A phenylalanine set in a loop was the most distinctive residue of the site on acylphosphatase, the target of this series of nanobody variants. The site also took in a proline-rich loop and helices bearing polar, charged and hydrophobic side chains.

The target sequence was: MGSKNKKLVRAHIRIYGLVQGVFFRSTMRDMAYRLGVTGWVRNLPDGSVEAVIEGPEDKVRELINWAHEGPPLARVERVEVEWEEYKGEFKDFRIRYDWW

The starting nanobody was: ELQLVESGGGLVQAGGSLTVSCAASGFTLSEDRMHWSRQAPGKERELVATIGIDGFIDYADTVKGRFTISRDNAKNTLYLQMNSLKPEDTAMYYCARLTIGGPAKTYWGQGTQVTVSG

Folding the sequences together gives this model.
């Protein structure tokens, strides 16, 4: 358990369903702060939510598992996960307001 | 024991203002994400406003610019100030606590009724 907690990973995820207008991004940010993972989350024009998450593998997987359920009143239909090489790119976890 | 108790609801004319409160006991309000939600007759419950552990605030589009969520950590109390009220704002308003970390759980209060006439 301890050695697996030291592996650092990066995930790029896309979340589909009734996931905008339910405070998904702000709740994810709180979860990320509690878990000690970094990255960002944003709404996309097609109604989905996109995020990039970096951190210890067990903590990143915990956030992704939560994303399959989402905040109260969300209805998550699908989460697509793409694992990428860890870059250490982020100092915190932010909500992005990019329209792209 | 953990409690969320809403108060301050009532009857108000359209265009008016009202503030509802949620007194929390059994936990420290600033350590969890807090929500206001509402349920109008015959409709599903909808999220209205939220404030996170670091004070980050978000609103539903239908209330943005009219409603203000806030908290008083010394009183362990959450507020929703509602301005420019419309008949469509008539609903039971619920305070909610979302625990962060581990399994996320939502705890709801009993609600306070807000009725907007006109």
């Amino acid at each position: 358990m301890g050695s697996k907690n030291k592996k650092l990973v990066r995930a790029h995820i896309r979340i589909y369903g009734l996931v905008q207008g339910v405070f998904f991004r702000s709740t994810m940010r709180d979860m990320a702060y509690r878990l000690g993972v970094t990255g960002w989350v944003r709404n996309l024009p097609d109604g989905s939510v996109e995020a990039v998450i970096e951190g210890p593998e067990d903590k990143v997987r915990e956030l992704i598992n939560w994303a399959h359920e989402g905040p109260p009143l969300a209805r998550v239909e699908r989460v697509e996960v793409e694992w990428e090489e860890y870059k250490g790119e982020f100092k915190d976890f932010r909500i992005r307001y990019d329209w792209w | 024991e953990l409690q969320l108790v809403e108060s301050g609801g009532g009857l108000v004319q359209a265009g008016g203002s009202l503030t509802v409160s949620c007194a929390a006991s059994g936990f420290t309000l600033s350590e969890d994400r807090m929500h206001w939600s509402r349920q109008a007759p015959g409709k599903e419950r909808e999220l209205v406003a939220t404030i996170g552990i670091d004070g980050f605030i978000d609103y539903a589009d239908t209330v943005k610019g009219r409603f203000t969520i806030s908290r008083d950590n010394a009183k362990n109390t959450l507020y929703l100030q509602m301005n420019s009220l419309k008949p469509e704002d008539t609903a039971m308003y619920y305070c909610a606590r979302l625990t962060i970390g581990g399994p996320a759980k939502t705890y709801w209060g009993q609600g306070t009724q807000v009725t907007v006439s006109g």

All structures and binding effects described here, however plausible, were computed rather than measured. Each candidate was made from the baseline, the best design at that point, and compared with it. Numbering is sequential along each chain, not by an antibody scheme, and residues are the nanobody's unless assigned to the target.

The first candidate changed Arg33 to Phe in CDR1. The arginine had formed a salt bridge with target Asp30, hydrogen-bonded to target Ser26 and rested against target Thr27. Predicted binding was weaker, and no reliable pose emerged, plausibly because a phenyl ring supplies neither charge nor hydrogen bonds.

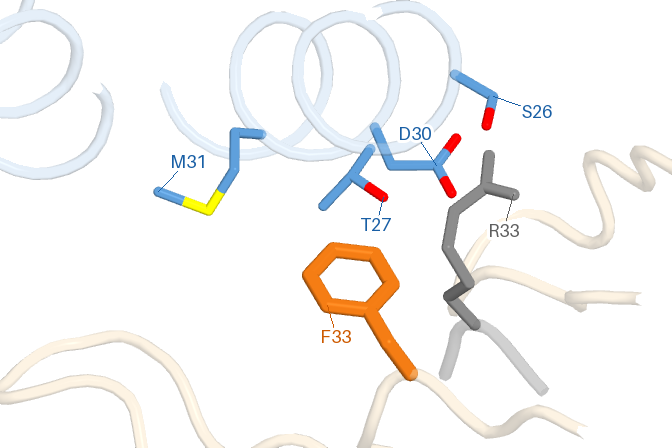
Arg33 to Phe, with the old side chain gray, the new one orange, and target Ser26, Thr27, Asp30 and Met31 blue. In every panel, a dashed line is a polar contact in that particular model; only those that persist from model to model count as bonds in the text.

Two CDR3 changes followed, Gly102 to Tyr and Thr106 to Lys. The glycine had grazed target Glu62, while the threonine lay against target Pro72. The pair underperformed in silico. With no dependable model of the complex, neither change could be singled out.

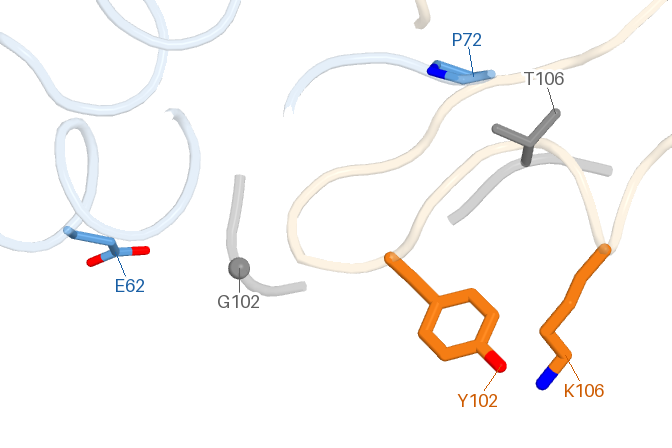
Gly102 to Tyr and Thr106 to Lys, laid onto the baseline pose beside target Glu62 and Pro72.

Changing Arg33 to Tyr again replaced the partner of target Ser26, Thr27 and Asp30. Predicted binding was weaker and the pose uncertain. A hydroxyl on the ring apparently could not stand in for arginine's charged, multiply hydrogen-bonding tip.

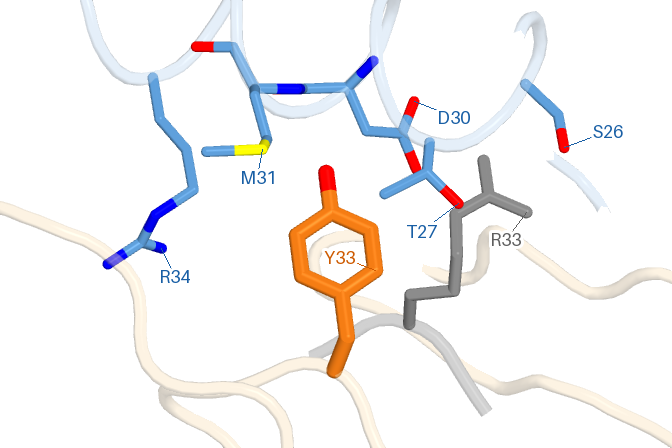
Arg33 to Tyr beside target Ser26, Thr27 and Asp30.

The next candidate combined Gly52 to His in CDR2 with Ile100 to Leu in CDR3. The glycine had brushed target Asp30; the isoleucine had packed against target Asp30, Met31 and Arg34, with a backbone hydrogen bond to the last. It underperformed in silico and could not be placed with confidence, leaving either change a possible cause.

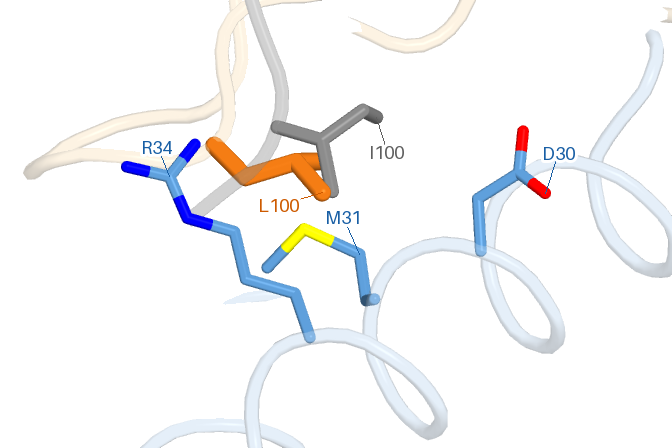
Ile100 to Leu, one of the paired changes, with target Asp30, Met31 and Arg34.

Ile100 to Leu was then made alone, at the same helical patch. Predicted binding was essentially unchanged, and the isoleucine stayed. Leucine kept the packing, though not the backbone hydrogen bond. This tolerance implicated His52 in the preceding result, perhaps through crowding near target Asp30.

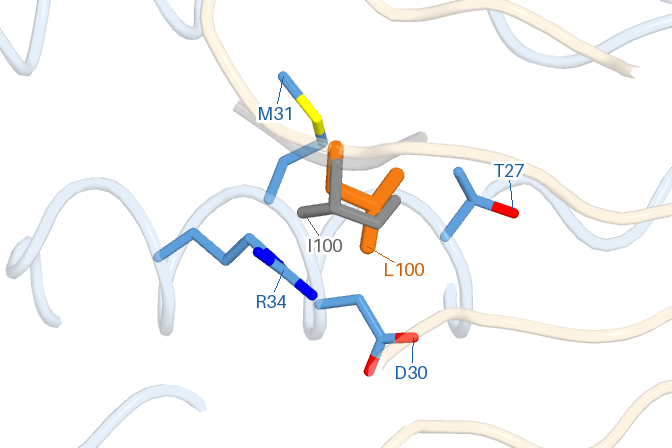
Ile100 to Leu with target Thr27, Asp30, Met31 and Arg34.

Gly52 to Asn was paired with Gly101 to Trp in CDR3, replacing residues in marginal contact with target Asp30 and Met31, respectively. The result was weaker predicted binding, without a trustworthy pose. Either position may have needed glycine's small size or flexibility more than these side chains allowed.

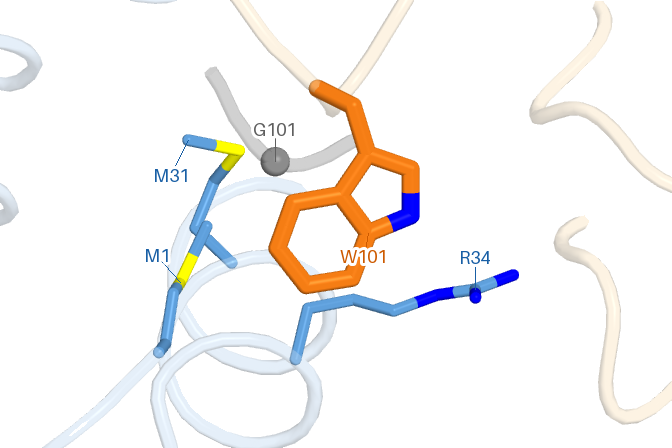
Gly101 to Trp near target Met31 and Arg34.

In CDR2, Tyr59 to Phe removed a hydroxyl from a residue that only skimmed target Phe23. The candidate matched the baseline in silico and was not adopted. The ring remained peripheral, suggesting that the hydroxyl mattered little, although Phe56 gained contact with target Arg29.

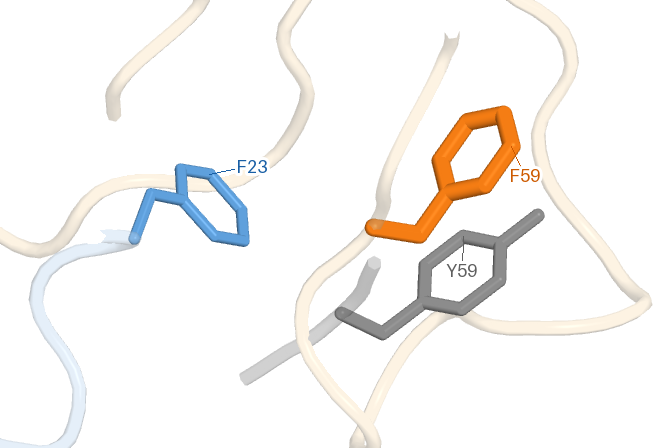
Tyr59 to Phe beside target Phe23.

Also in CDR2, Thr50 to Ile accompanied Phe56 to Leu. The threonine had rested on target Phe23, and the phenylalanine on target Ser26 and Ile95. Predicted binding weakened. No convincing pose was available to show which change was responsible.

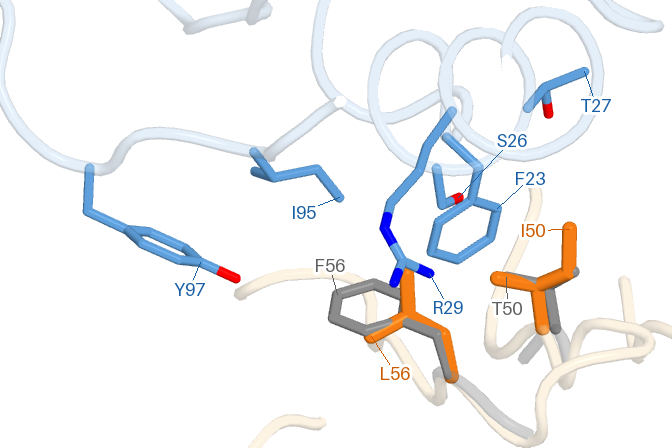
Thr50 to Ile and Phe56 to Leu with target Phe23, Ser26, Arg29 and Ile95.

Another candidate joined Arg33 to Lys with Phe56 to Val, altering both the polar network around target Ser26 and Asp30 and the packing against target Ser26 and Ile95. It underperformed in silico, and its placement was unresolved. Lysine preserves the charge, so the loss may have reflected its more limited hydrogen bonding, the smaller residue at 56, or both.

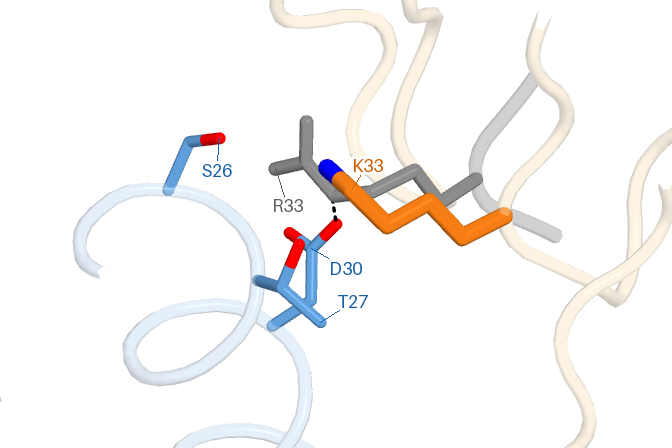
Arg33 to Lys beside target Ser26, Thr27 and Asp30.

Within CDR3, Leu98 to Tyr was combined with Gly101 to Thr. The leucine had contacted target Pro72, and the glycine had scarcely reached target Met31. Predicted binding was much stronger, and this became the baseline. Tyr98 packed against target Thr27, Pro71 and Pro72 and hydrogen-bonded to target Trp66 and the backbone of target Gly70, while Arg33 gained a hydrogen bond to target Thr27. Thr101 merely brushed target Arg34. Tyrosine's ring suits proline surfaces and its hydroxyl can reach polar groups beyond them, a plausible explanation, although the two changes were not separated.

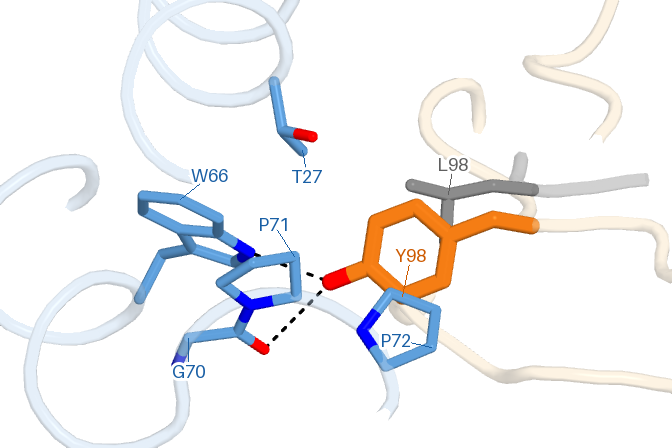
Leu98 to Tyr among target Thr27, Trp66, Gly70, Pro71 and Pro72.

On this background, Asp58 to Tyr in CDR2 was made with Tyr98 to Asp. Asp58 had lain against target Phe23, and Tyr98 had linked the target's proline loop to its helices. The candidate underperformed badly in silico and had no credible pose. Losing the ring at 98 and adding one at 58 could each have contributed.

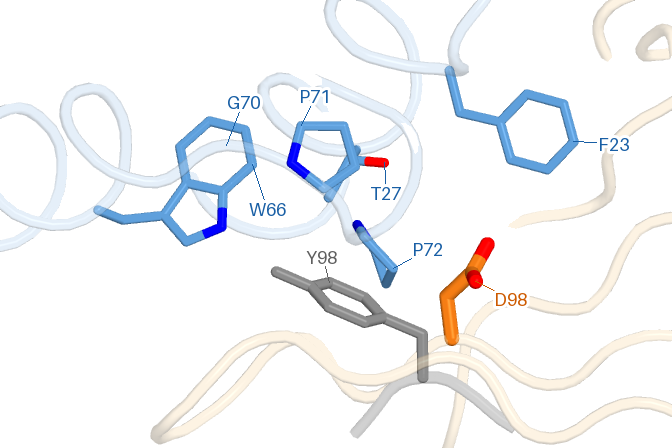
Tyr98 to Asp with target Thr27, Trp66, Gly70, Pro71 and Pro72.

A single change, Asp58 to Phe, altered the same neighbour of target Phe23. Predicted binding was far weaker, and the complex could not be modelled reliably. Although pairing two aromatic rings might seem attractive, this position probably needed a slimmer or acidic side chain, given the nearby target Arg25.

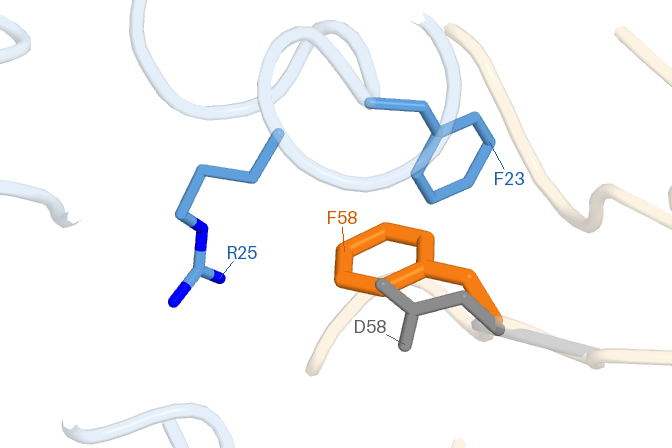
Asp58 to Phe, laid onto the baseline pose beside target Phe23 and Arg25.

Tyr98 to Pro and Thr106 to Glu replaced two residues touching target Pro72, the tyrosine also bonding to target Trp66 and Gly70. This combination underperformed by a wide margin in silico, with no settled pose. Proline could not reproduce the tyrosine's hydrogen bonds and may have distorted CDR3, while glutamate may have been ill suited to a nonpolar surface.

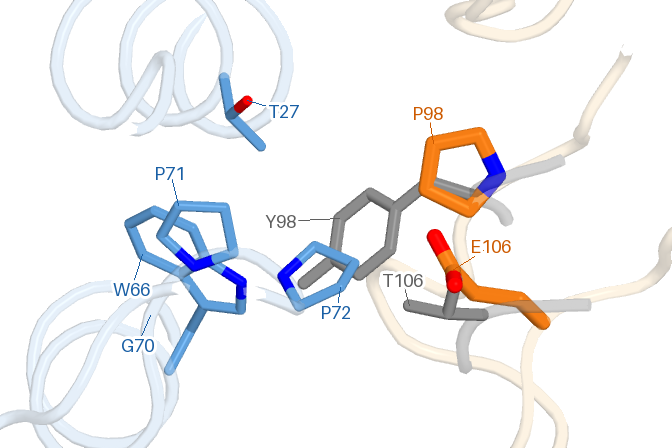
Tyr98 to Pro and Thr106 to Glu with target Trp66, Gly70, Pro71 and Pro72.

Arg33 to Tyr and Ile100 to Leu were next tested together. The arginine had engaged target Ser26, Thr27 and Asp30, and the isoleucine target Asp30, Met31 and Arg34. Predicted binding was weaker. The new tyrosine packed against and hydrogen-bonded to target Asp30 alone, and the leucine retained only target Met31. Despite some new packing elsewhere, Asp54 lost its salt bridge to target Arg29 and Tyr98 its contact with target Thr27, suggesting that the interface had shifted without the arginine.

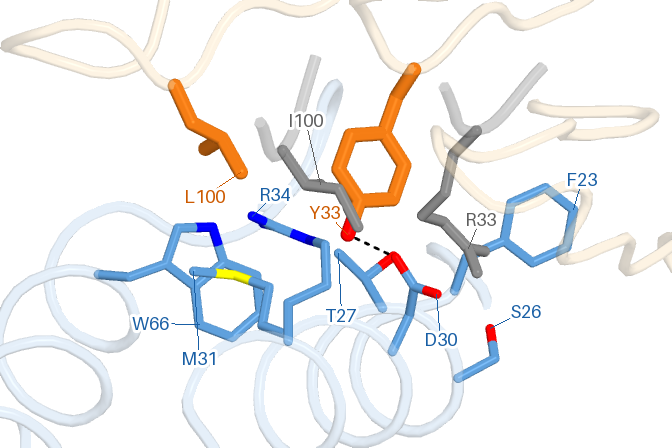
Arg33 to Tyr and Ile100 to Leu with target Ser26, Thr27, Asp30, Met31 and Arg34.

Asp58 to Glu, beside target Phe23, was then coupled with Ile100 to Leu, over target Asp30, Met31 and Arg34. Predicted binding held level, and the baseline was retained. Glu58 kept its packing and added a salt bridge to target Arg25 and a hydrogen bond to target Ser26; Leu100 packed as isoleucine had. The gains may have been offset, since Arg45 lost contact with target Leu73, and Tyr98 with target Gly70 and Pro71.

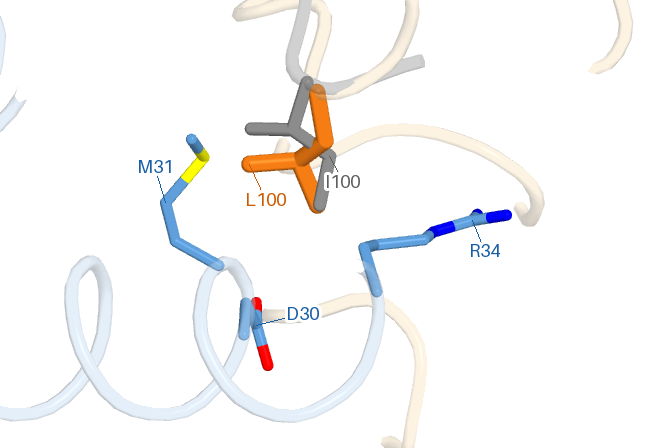
Ile100 to Leu against target Asp30, Met31 and Arg34.

Asp54 to Arg reversed a charge in CDR2. The aspartate had formed a salt bridge with target Arg29 but also sat near the like-charged target Asp30. The candidate outperformed the baseline in silico and replaced it. Arg54 lay against target Tyr33, while Phe56 lost contact with target Ser26. Relief of repulsion, together with packing of a long side chain on an aromatic ring, probably outweighed the lost salt bridge.

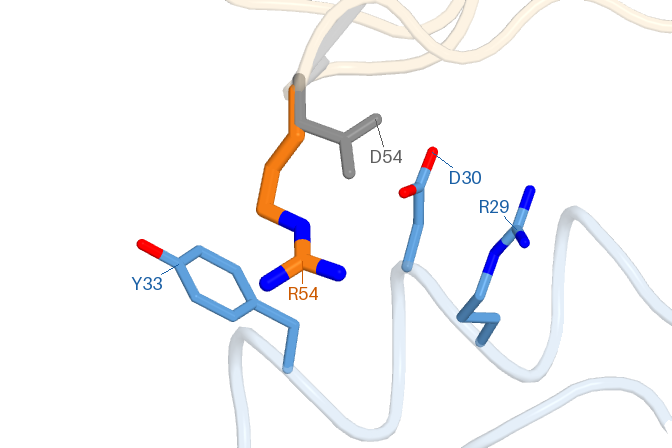
Asp54 to Arg with target Arg29, Asp30 and Tyr33.

Thr50 to Leu and Ile100 to Tyr enlarged the residues facing, respectively, target Phe23 and the patch of target Asp30, Met31 and Arg34. Much weaker predicted binding followed. Both kept their packing partners, and Tyr100 added a hydrogen bond to target Asp30, but Arg33 lost its hydrogen bonds and packing with target Ser26. Extra bulk at either position may have displaced the arginine.

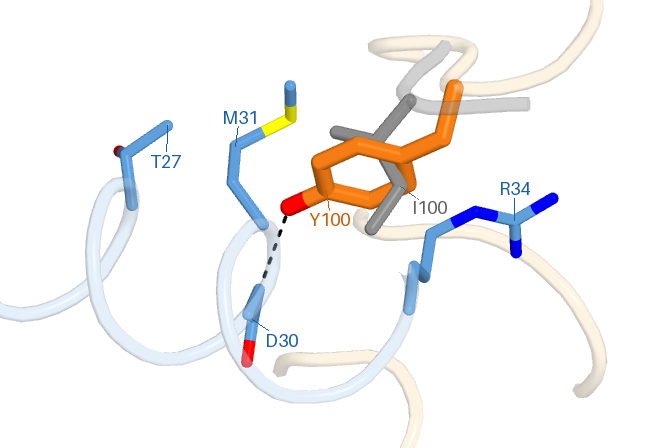
Ile100 to Tyr with target Thr27, Asp30, Met31 and Arg34.

Tyr98 to Asn exchanged a ring that touched target Thr27, Pro71 and Pro72, and hydrogen-bonded to target Trp66, for a short amide. It underperformed in silico. Asn98 reached only target Pro72, although Asp58 gained a hydrogen bond to target Ser26. This single change supported the inference that tyrosine's reach and broad surface mattered.

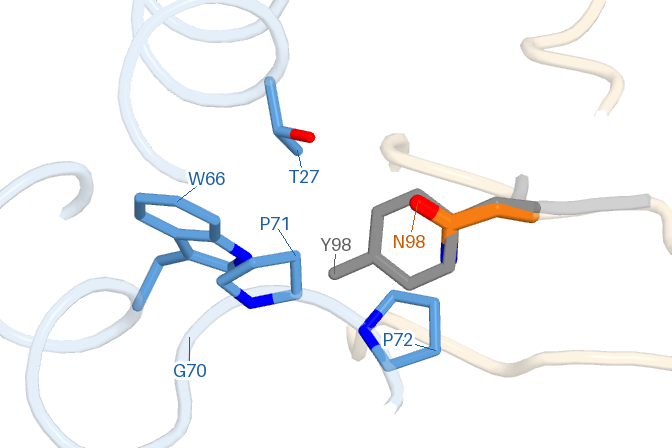
Tyr98 to Asn among target Thr27, Trp66, Pro71 and Pro72.

Phe56 to Ser was combined with Gly102 to Phe. In this baseline Phe56 leaned on target Arg29, while Gly102 had no consistent contact. Predicted binding was stronger, and both changes were kept. Ser56 hydrogen-bonded to target Arg29, and Phe102 settled against target Met31, Leu35 and Trp66; Asp58 also gained a hydrogen bond to target Ser26. Covering that hydrophobic patch and giving the target arginine a polar partner could both have helped.

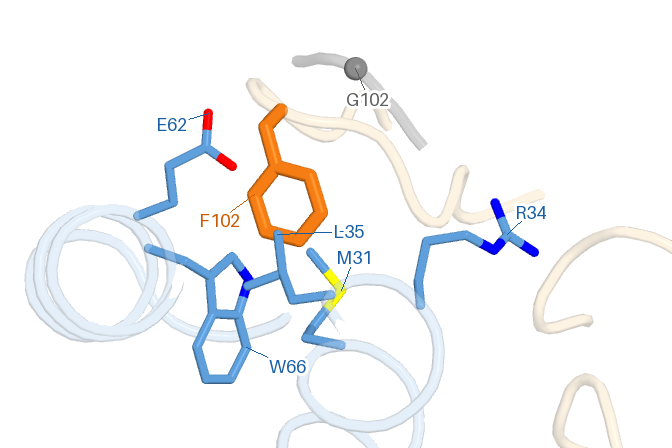
Gly102 to Phe, with the earlier nanobody laid onto the new pose, near target Met31, Leu35 and Trp66.

This candidate was the best overall, with a confidently modelled interface and far stronger predicted binding than the start. It carried Asp54 to Arg, Phe56 to Ser, Leu98 to Tyr, Gly101 to Thr and Gly102 to Phe.

Its sequence was: ELQLVESGGGLVQAGGSLTVSCAASGFTLSEDRMHWSRQAPGKERELVATIGIRGSIDYADTVKGRFTISRDNAKNTLYLQMNSLKPEDTAMYYCARYTITFPAKTYWGQGTQVTVSG

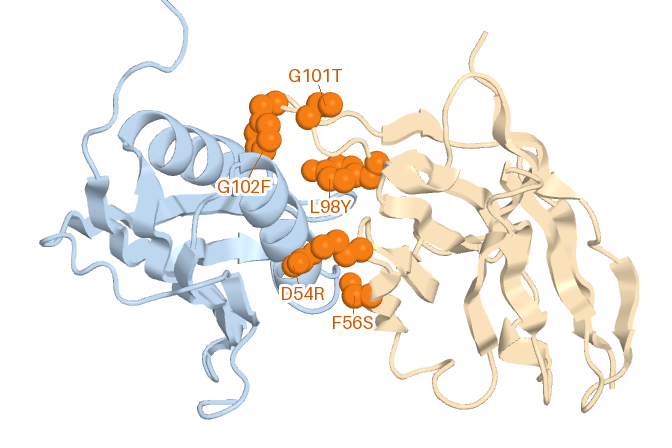
The final complex, with the target pale blue, the nanobody pale orange and side chains that differ from the start as orange spheres.

Taken together, the predictions favored two anchors: an arginine at 33 to engage target Ser26, Thr27 and Asp30, and a tyrosine at 98 to cover the target's prolines and bond to its Trp66. Around them, they favored isoleucine or leucine at 100, arginine over aspartate at 54, and, as a pair, a small polar serine at 56 with phenylalanine at 102 on the hydrophobic patch. Target Phe23 was best served by framework Leu47, Thr50 and an acidic residue at 58. The predictions argued against replacing either anchor or placing an aromatic ring at 58. Less certainly, because these changes were only tested in pairs, they also disfavored added bulk at 50 or 52 and a charge at 106.